Substitutions in an antibody Fv against a DUF493 domain-containing protein

Target, a DUF493 domain-containing protein from Flavobacteriia: MAKKQYNFDKLMELLSKEPWPQVYYFKFIVPADNKLIARVQSLFNSQEANISMRRSSKGKYITISAKEMMLSAESVVERYKKASEIEGIISL

Starting antibody: VH: EVQLVQSGAEVKKPGASVKVSCEASGYTSIRYIMNWVRQATGQGPEWMGWMGPGGEYTGYAQKFQGRVTLTGDTSISTAYMELSSLRSEDTAVYYCARTDLGTPDNNYFYLDLWGRGTLVTVSS VL: DIVMTQSPSILSASVGDRVTITCRASQTIEDYLAWYQQKPAEAPKLLIYKASTLYSGVPSRFSGSGSGTEFTLTISSLQPDDFGIYYCQQDDHLILNFGQGTKVEIK

Predicted structure:
Amino acid sequence: MAKKQYNFDKLMELLSKEPWPQVYYFKFIVPADNKLIARVQSLFNSQEANISMRRSSKGKYITISAKEMMLSAESVVERYKKASEIEGIISL
Amino acid sequence: EVQLVQSGAEVKKPGASVKVSCEASGYTSIRYIMNWVRQATGQGPEWMGWMGPGGEYTGYAQKFQGRVTLTGDTSISTAYMELSSLRSEDTAVYYCARTDLGTPDNNYFYLDLWGRGTLVTVSS
Amino acid sequence: DIVMTQSPSILSASVGDRVTITCRASQTIEDYLAWYQQKPAEAPKLLIYKASTLYSGVPSRFSGSGSGTEFTLTISSLQPDDFGIYYCQQDDHLILNFGQGTKVEIK
Repeated sequence: MAKKQYNFDKLMELLSKEPWPQVYYFKFIVPADNKLIARVQSLFNSQEANISMRRSSKGKYITISAKEMMLSAESVVERYKKASEIEGIISL
Repeated sequence: EVQLVQSGAEVKKPGASVKVSCEASGYTSIRYIMNWVRQATGQGPEWMGWMGPGGEYTGYAQKFQGRVTLTGDTSISTAYMELSSLRSEDTAVYYCARTDLGTPDNNYFYLDLWGRGTLVTVSS
Repeated sequence: DIVMTQSPSILSASVGDRVTITCRASQTIEDYLAWYQQKPAEAPKLLIYKASTLYSGVPSRFSGSGSGTEFTLTISSLQPDDFGIYYCQQDDHLILNFGQGTKVEIK
């Protein structure tokens, strides 16, 4: 069964209307589990992306924000596809 | 010009449901979260929930869990809020309001664009 | 859950006065705080985010300060257009909590 995610064809259509390259702001929410956090971090090249994290007030969730120069709509969609493989992720 | 255009006022009886629409006019982007906030006369705003850019993710305030449903139709850039089992205490102005995910950095979630509101009156 | 408490509930002031409104959080919220202005029969409008960052187009007489649990909104010289109700808002991972409001009215 496919995981809950964006309609990637629709996402591609919307992103293709944007100018590229651009700085893209990724925001993901995952359970506060070190393995899940590490998987989200591994989606990004630490030399290319500016990553920040914020823990929820009750400590159950982490928001991971990444600011990265993206060359194309396709590269952004590919990133969302890889993120969709992570259990419990909300991709914003 | 980007704006949020909401459906018109509604009058409902207790026990009914209401569905309010909110259309993003002008620039449409997947880079925002749509929030719903209500405000009864003389009261502060009360956050009801959020819906993610593609409509695939939602979150609800505990008070409304089980009665509120947020949906969207991306083909017409429209979000919907449906509130069921209406009571007189649900009489309020209902706003849609967006959070722009493209800015700011560092996980700040604030409401930079609001609809004009939809008055929902629940009366016998 | 995080409770936001504003003071005072009502503030009477004259044009030209310096006005200060306080917002307190039930626990530390660092600087995840925004301020809104609501005029009669209108939706709220964003004034300040990140506790102290002025939103685009907002007059410079508005300023915000604070972090942790205590925050202030200051209007350096009150103008006729500034009467209305002011709300603070905190976010906690997409959950939004508003204060109960402070009404600023003409003396």

Numbering is sequential along each chain, and antibody residues are marked VH or VL. All structures and binding changes here were computed, and none was checked by experiment.

At the start, VH CDR-H1 lay against the target's helical Leu11, Leu14 and Leu15, while CDR-H2 reached target Tyr6 and the tail from Ile90 to Leu92. CDR-H3 and VL CDR-L3 met target strands bearing Lys27, Ile29, Arg54 and Thr63, and CDR-L3 extended to the Ser57 loop. Each mutant was made from, and compared with, the best design so far, initially the starting antibody.

1. VH G54I + F109I with VL D91N + L94V. VH Gly54 had no stable contact, and VH Phe109 lay against target Lys27. VL Asp91 formed a salt bridge with target Arg54, and VL Leu94 touched target Ile29 and Leu92. The predicted effect was neutral for binding, and the mutant was set aside. VH Ile54 reached target Tyr6, while the other substitutions weakened or removed contacts, including the salt bridge. Gains may have offset losses.

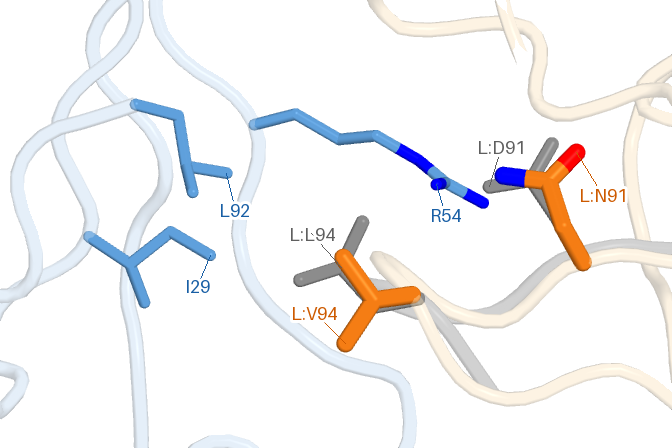
VL L94V + D91N near target Ile29, Arg54 and Leu92, with old side chains gray, new ones orange and target residues blue. Only one of the repeated predictions is pictured each time, with dashes for its possible hydrogen bonds; only those that persist from model to model count as bonds in the text.

2. VH P53G + F109W with VL Y32P + D92S. VH Pro53 had no lasting contact, VH Phe109 touched target Lys27, VL Tyr32 rested on target Arg54, and VL Asp92 hydrogen-bonded to the side chain and backbone of target Ser57. The computed verdict was a large loss. VH Trp109 met target Leu92 instead, VL Pro32 only grazed Arg54, and VL Ser92 lacked the backbone bond. A loosened VL hold may have been responsible.

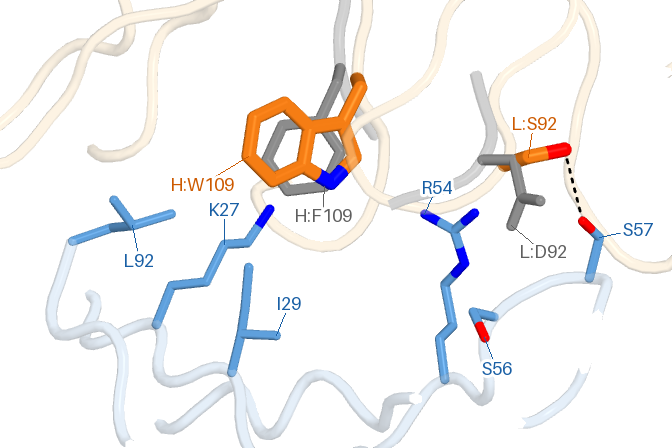
VL D92S and VH F109W with target Lys27, Arg54, Ser57 and Leu92.

3. VH G102N with VL D92Y. VH Gly102 skimmed target Tyr25, and VL Asp92 held target Ser57. The bottom line was much poorer predicted binding. The antibody shifted, and VL Tyr92 gave up Ser57, bonding to target Arg54 through its backbone. A bulky ring probably could not replace a compact hydrogen-bond acceptor at this loop.

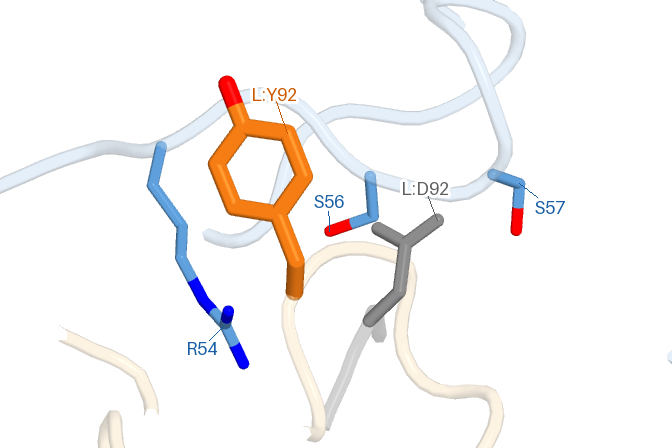
VL D92Y beside target Arg54, Ser56 and Ser57.

4. VH E56L with VL H93K. VH Glu56 touched target Gln5 and Tyr6, while VL His93 hydrogen-bonded to target Arg54, Ser56 and Thr63. Following these substitutions, the modelled complex showed impaired binding. VH Leu56 met target Asn7 and Leu11, and VL Lys93 lay against target Ile29 and Tyr61 without hydrogen bonds. A long, flexible cation may have been a poor match for this polar site.

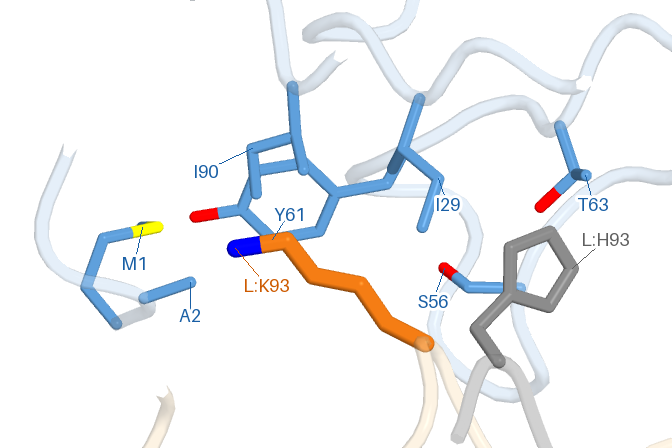
VL H93K among target Ile29, Ser56, Tyr61 and Thr63.

5. VH I30L + P53A. VH Ile30 sat against target Leu11, Leu14 and Leu15, and VH Pro53 had no regular partner. The predicted consequence for complex formation was essentially no difference, so neither was kept. VH Leu30 retained only Leu14, and VH Ala53 found no partner either. The helix apparently tolerated a differently shaped hydrophobic side chain.

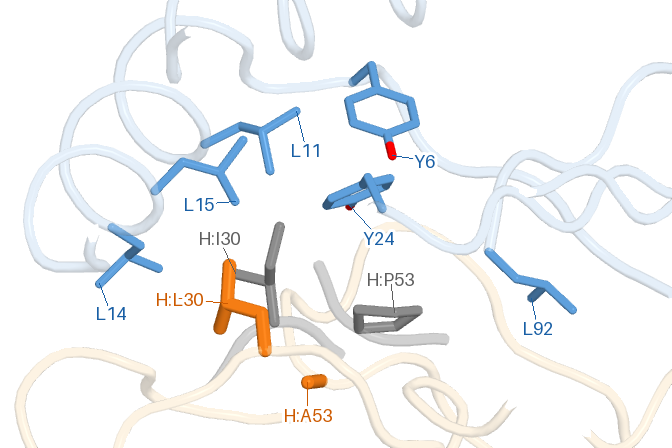
VH I30L + P53A near target Leu11, Leu14, Leu15 and Leu92.

6. VH Y57H with VL H93N. VH Tyr57 touched target Ile90 and Ser91, and VL His93 bonded to the target's Arg54 to Ser56 stretch and Thr63. This mutant was expected to grip the target more tightly and became the best design so far. VH His57 kept Ile90. VL Asn93 bonded to Thr63 and the backbone of Arg54 and Arg55, and VL Asp1 gained a salt bridge with target Lys58. A small amide, able to donate and accept hydrogen bonds, plausibly suited the exposed backbone, although either substitution could have driven the gain.

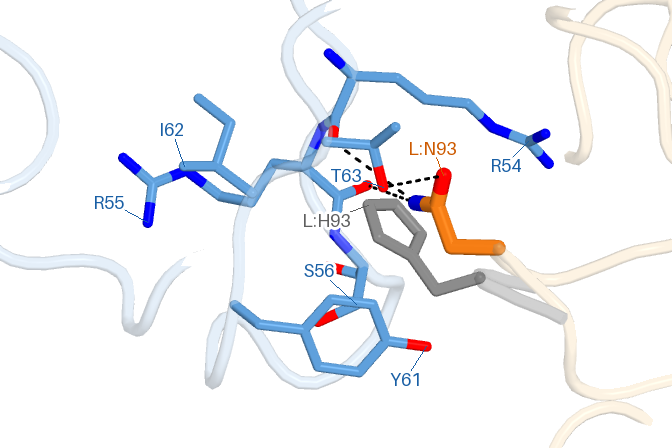
VL H93N beside target Arg54, Arg55, Ser56 and Thr63.

7. VH R31V + P53Y + L101W with VL Q27E. VH Arg31 now hydrogen-bonded to target Tyr24 and the Tyr25 backbone. VH Pro53 and Leu101 touched target Leu92, the latter also Lys27, and VL Gln27 brushed target Ser57. The predicted effect was strongly unfavorable. VH Val31 lost its partners, VH Tyr53 met target Leu14, VH Trp101 kept the same neighbors, and the salt bridge to target Lys58 disappeared. Lost arginine bonds or crowding by the new rings could explain this.

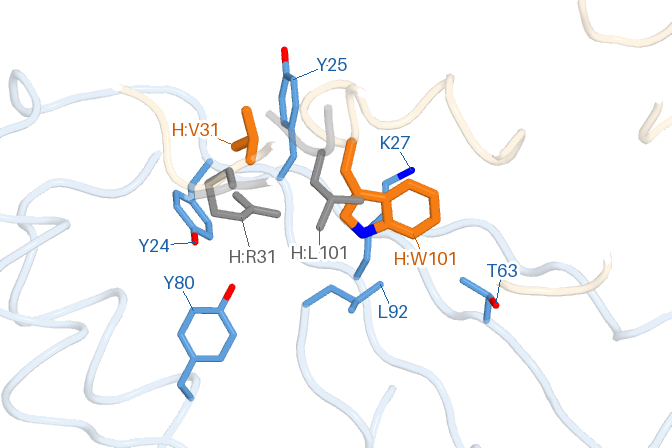
VH L101W + R31V with target Tyr24, Tyr25, Lys27 and Leu92.

8. VL D91E + D92Q. These aspartates held target Arg54 and Ser57, respectively. The computed verdict was a heavy loss. The complex could not be modelled reliably, leaving the new contacts unknown. Both replacements were a carbon longer and the second was uncharged, which may have spoiled a closely fitted polar patch.

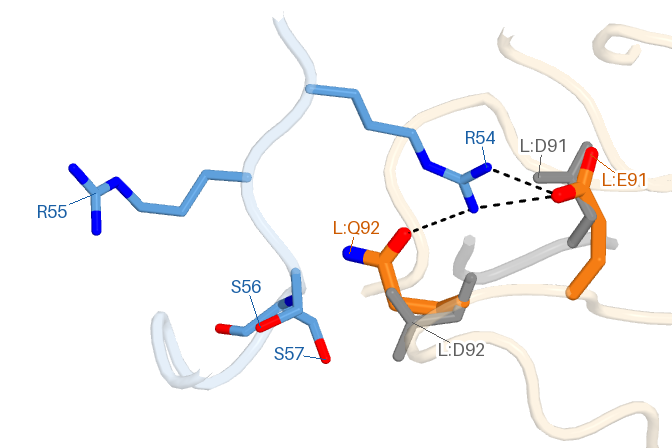
VL D92Q + D91E with target Arg54 through Ser57.

9. VH T28N + G55F. VH Thr28 had no persistent contact, and VH Gly55 grazed target Lys4. The bottom line was improved predicted binding, and both were carried forward. VH Asn28 hydrogen-bonded to target Glu18 and the Leu14 backbone, and VH Ile30 regained target Leu15. VH Phe55 still only grazed Lys4. The amide's bonds to the helix end offered the clearer explanation, though it was not tested alone.

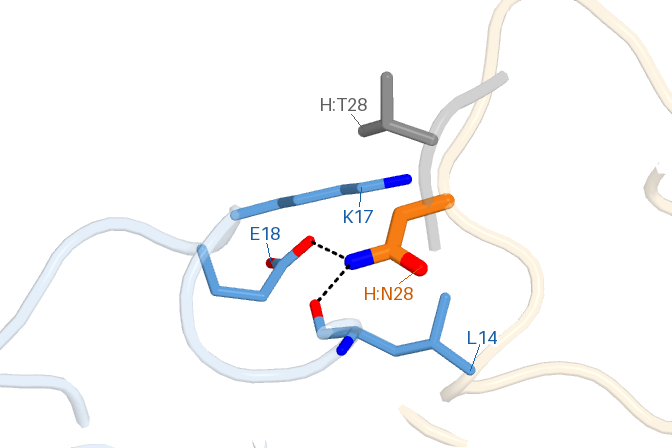
VH T28N near target Leu14, Lys17 and Glu18.

10. VH S29F + Y32H. Neither original residue consistently touched the target. Following the substitutions, the modelled complex showed about the same binding, and they were dropped. The new side chains made no stable contact either. VH Arg31 gained a salt bridge with target Glu18 while other CDR-H1 contacts lapsed, suggesting a rearrangement without net benefit.

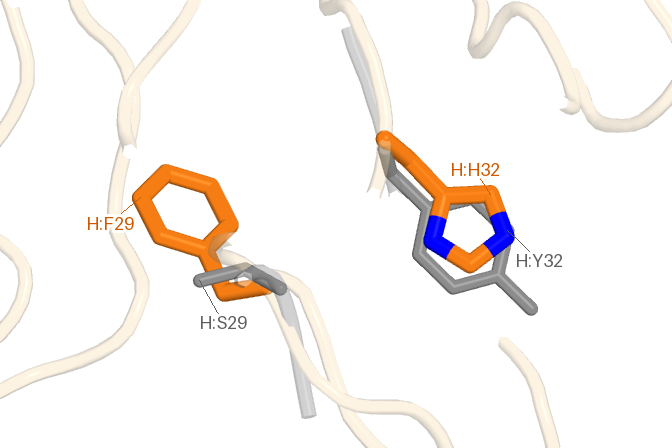
VH S29F + Y32H, with no target residue close enough to be drawn.

11. VH I30L with VL Y32V. VH Ile30 touched the target's helical leucines, and VL Tyr32 lay against target Arg54. The predicted consequence was a large loss. VH Leu30 kept Leu14 and Leu15, and VL Val32 still reached Arg54, but VH Asn28 and Arg31 lost bonds to the target backbone. Since VH I30L had been tolerated in mutant 5, the likelier cause was removing the tyrosine, whose ring can stack against arginine.

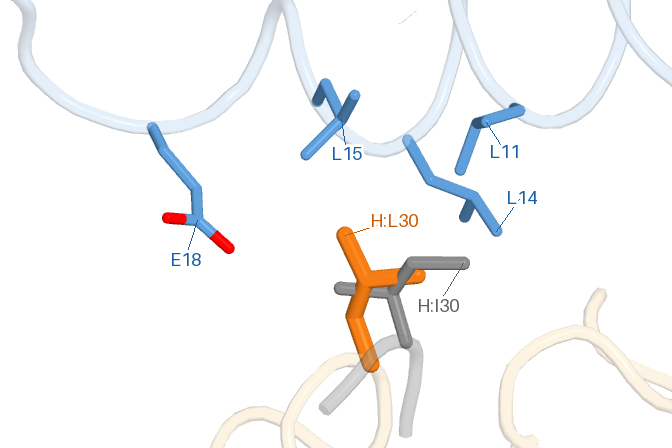
VH I30L against target Leu11, Leu14, Leu15 and Glu18.

12. VH T58Y with VL L94G. VH Thr58 brushed target Met1, and VL Leu94 rested on target Ile29. This mutant was expected to grip more loosely than the best design so far. VH Tyr58 made a backbone hydrogen bond with target Ala2, while VL Gly94 lost contact. Valine had been tolerated there in mutant 1, so removing the side chain entirely may have cost hydrophobic cover or loop rigidity.

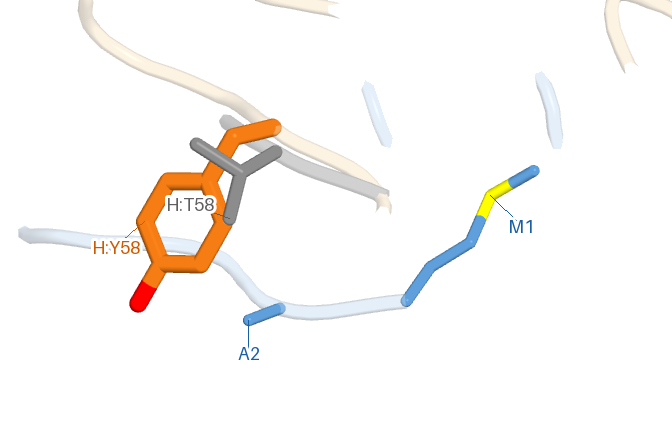
VH T58Y beside target Met1 and Ala2.

13. VH G102Y + N107D. VH Gly102 skimmed target Tyr25, and VH Asn107 hydrogen-bonded to target Lys27, Ser52, Arg54 and Ser65. The predicted effect was unfavorable. VH Asp107 kept these partners, forming a salt bridge with Lys27, and VH Tyr102 met target Tyr24 and Tyr25. However, VH Arg31 lost its packing on Tyr24 and its bond to Tyr25, so the new ring may have displaced it.

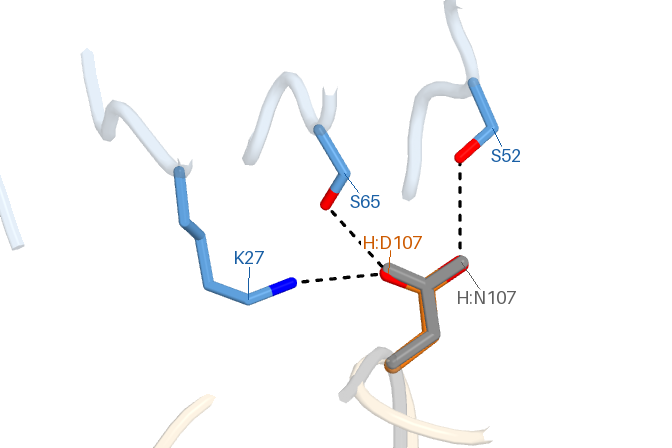
VH N107D with target Lys27, Ser52 and Ser65.

14. VH G54L + E56G + D100P + G102D. VH Gly54 and Asp100 had no stable contacts, VH Glu56 touched target Tyr6, and VH Gly102 skimmed target Tyr25. The computed verdict was a gain, and this became the best design so far. VH Leu54 nestled against target Tyr80 and Leu92, VH Asp102 met Tyr25, and VH Arg31 bonded to target Glu18 and Gln22. VH Gly56 only grazed the target, and VH Pro100 stayed clear. Added hydrophobic burial probably helped, perhaps with altered loop shapes, but no substitution was isolated.

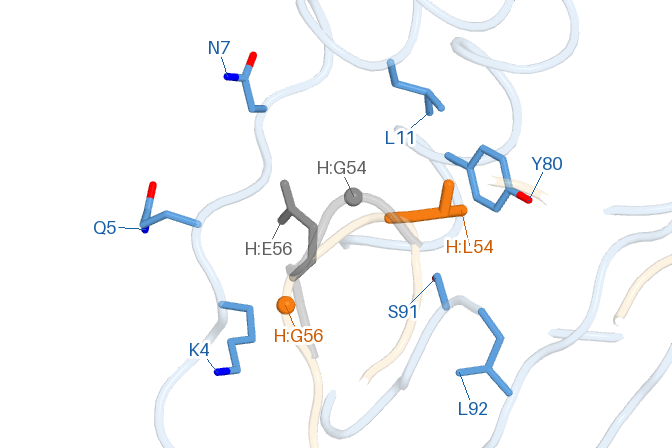
VH G54L + E56G near target Lys4, Leu11, Tyr80 and Leu92.

15. VH I33L + T103V. VH Ile33 touched target Leu92, and VH Thr103 brushed target Tyr25. The bottom line was predicted binding essentially unaffected, and neither was retained. Both replacements kept the same partners, as might be expected of side chains so similar in size.

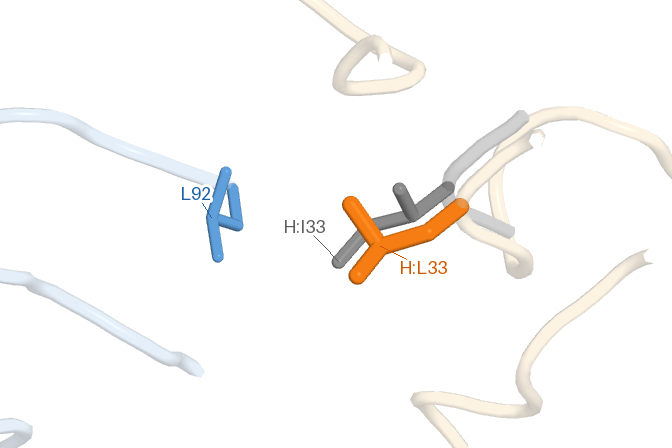
VH I33L against target Leu92.

16. VH I30Y + F55S. VH Ile30 touched target Leu14 and Leu15, and VH Phe55 by now lay among target Tyr6, Phe8, Leu11, Tyr80 and Ser91. Following these substitutions, the modelled complex showed little change in binding, and they were not adopted. VH Tyr30 kept both leucines and bonded to target Glu18, while VH Ser55 retained only Tyr6. The new bond may have compensated, or the phenylalanine may have contributed less than its contacts implied.

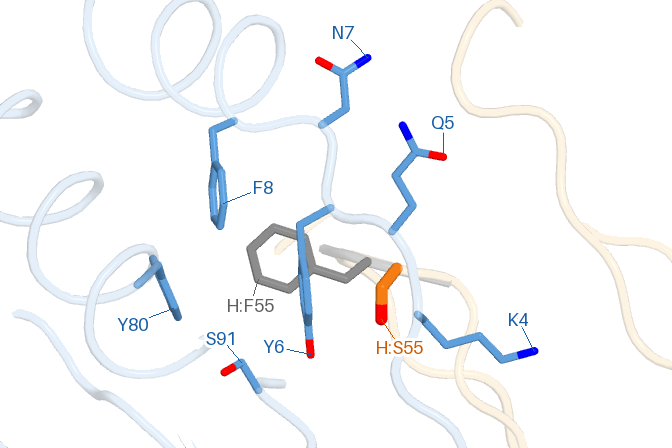
VH F55S near target Tyr6, Phe8, Tyr80 and Ser91.

The best design overall was mutant 14, carrying VH T28N + G54L + G55F + E56G + Y57H + D100P + G102D and VL H93N. It had a confidently modelled interface and was predicted to bind far better than the starting antibody.

Final antibody: VH: EVQLVQSGAEVKKPGASVKVSCEASGYNSIRYIMNWVRQATGQGPEWMGWMGPLFGHTGYAQKFQGRVTLTGDTSISTAYMELSSLRSEDTAVYYCARTPLDTPDNNYFYLDLWGRGTLVTVSS VL: DIVMTQSPSILSASVGDRVTITCRASQTIEDYLAWYQQKPAEAPKLLIYKASTLYSGVPSRFSGSGSGTEFTLTISSLQPDDFGIYYCQQDDNLILNFGQGTKVEIK

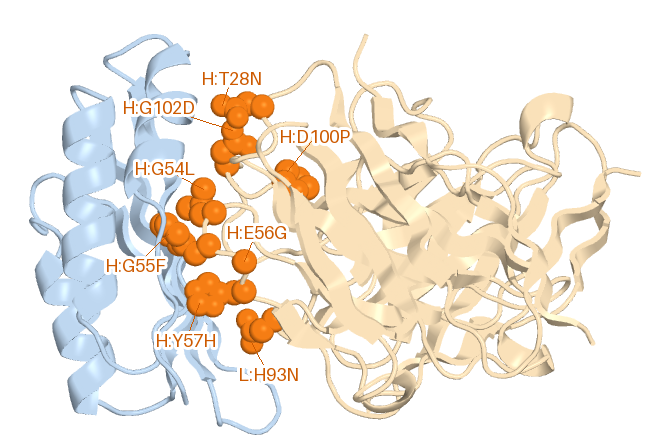
The final complex, with the target pale blue, the antibody pale orange and side chains differing from the start as orange spheres.

The predictions favored polar partners along target Arg54 to Ser57: VL Asp91 and Asp92 and a compact amide at VL 93, supported by VL Tyr32. Every mutant replacing VL Tyr32 or Asp92 fared much worse, though always with other substitutions present, whereas losing the VL Asp91 salt bridge was tolerated in one combination. Around target Glu18, the favored design offered hydrogen-bond donors at VH Asn28 and Arg31, and VH Asn107 served target Ser52 and Ser65.

Elsewhere, the predictions favored hydrophobic cover: VH 30 on the helical leucines, VH Leu54 at target Tyr80 and Leu92, VH Ile33, Trp50, Pro53 and Leu101 around Leu92, and VL Leu94 on target Ile29. VH 30, 33 and 55 accepted alternatives. Combinations containing lysine at VL 93, glycine at VL 94, or large rings at VH 53, 101 or 102 were disfavored, and new contacts alone did not ensure better predicted binding.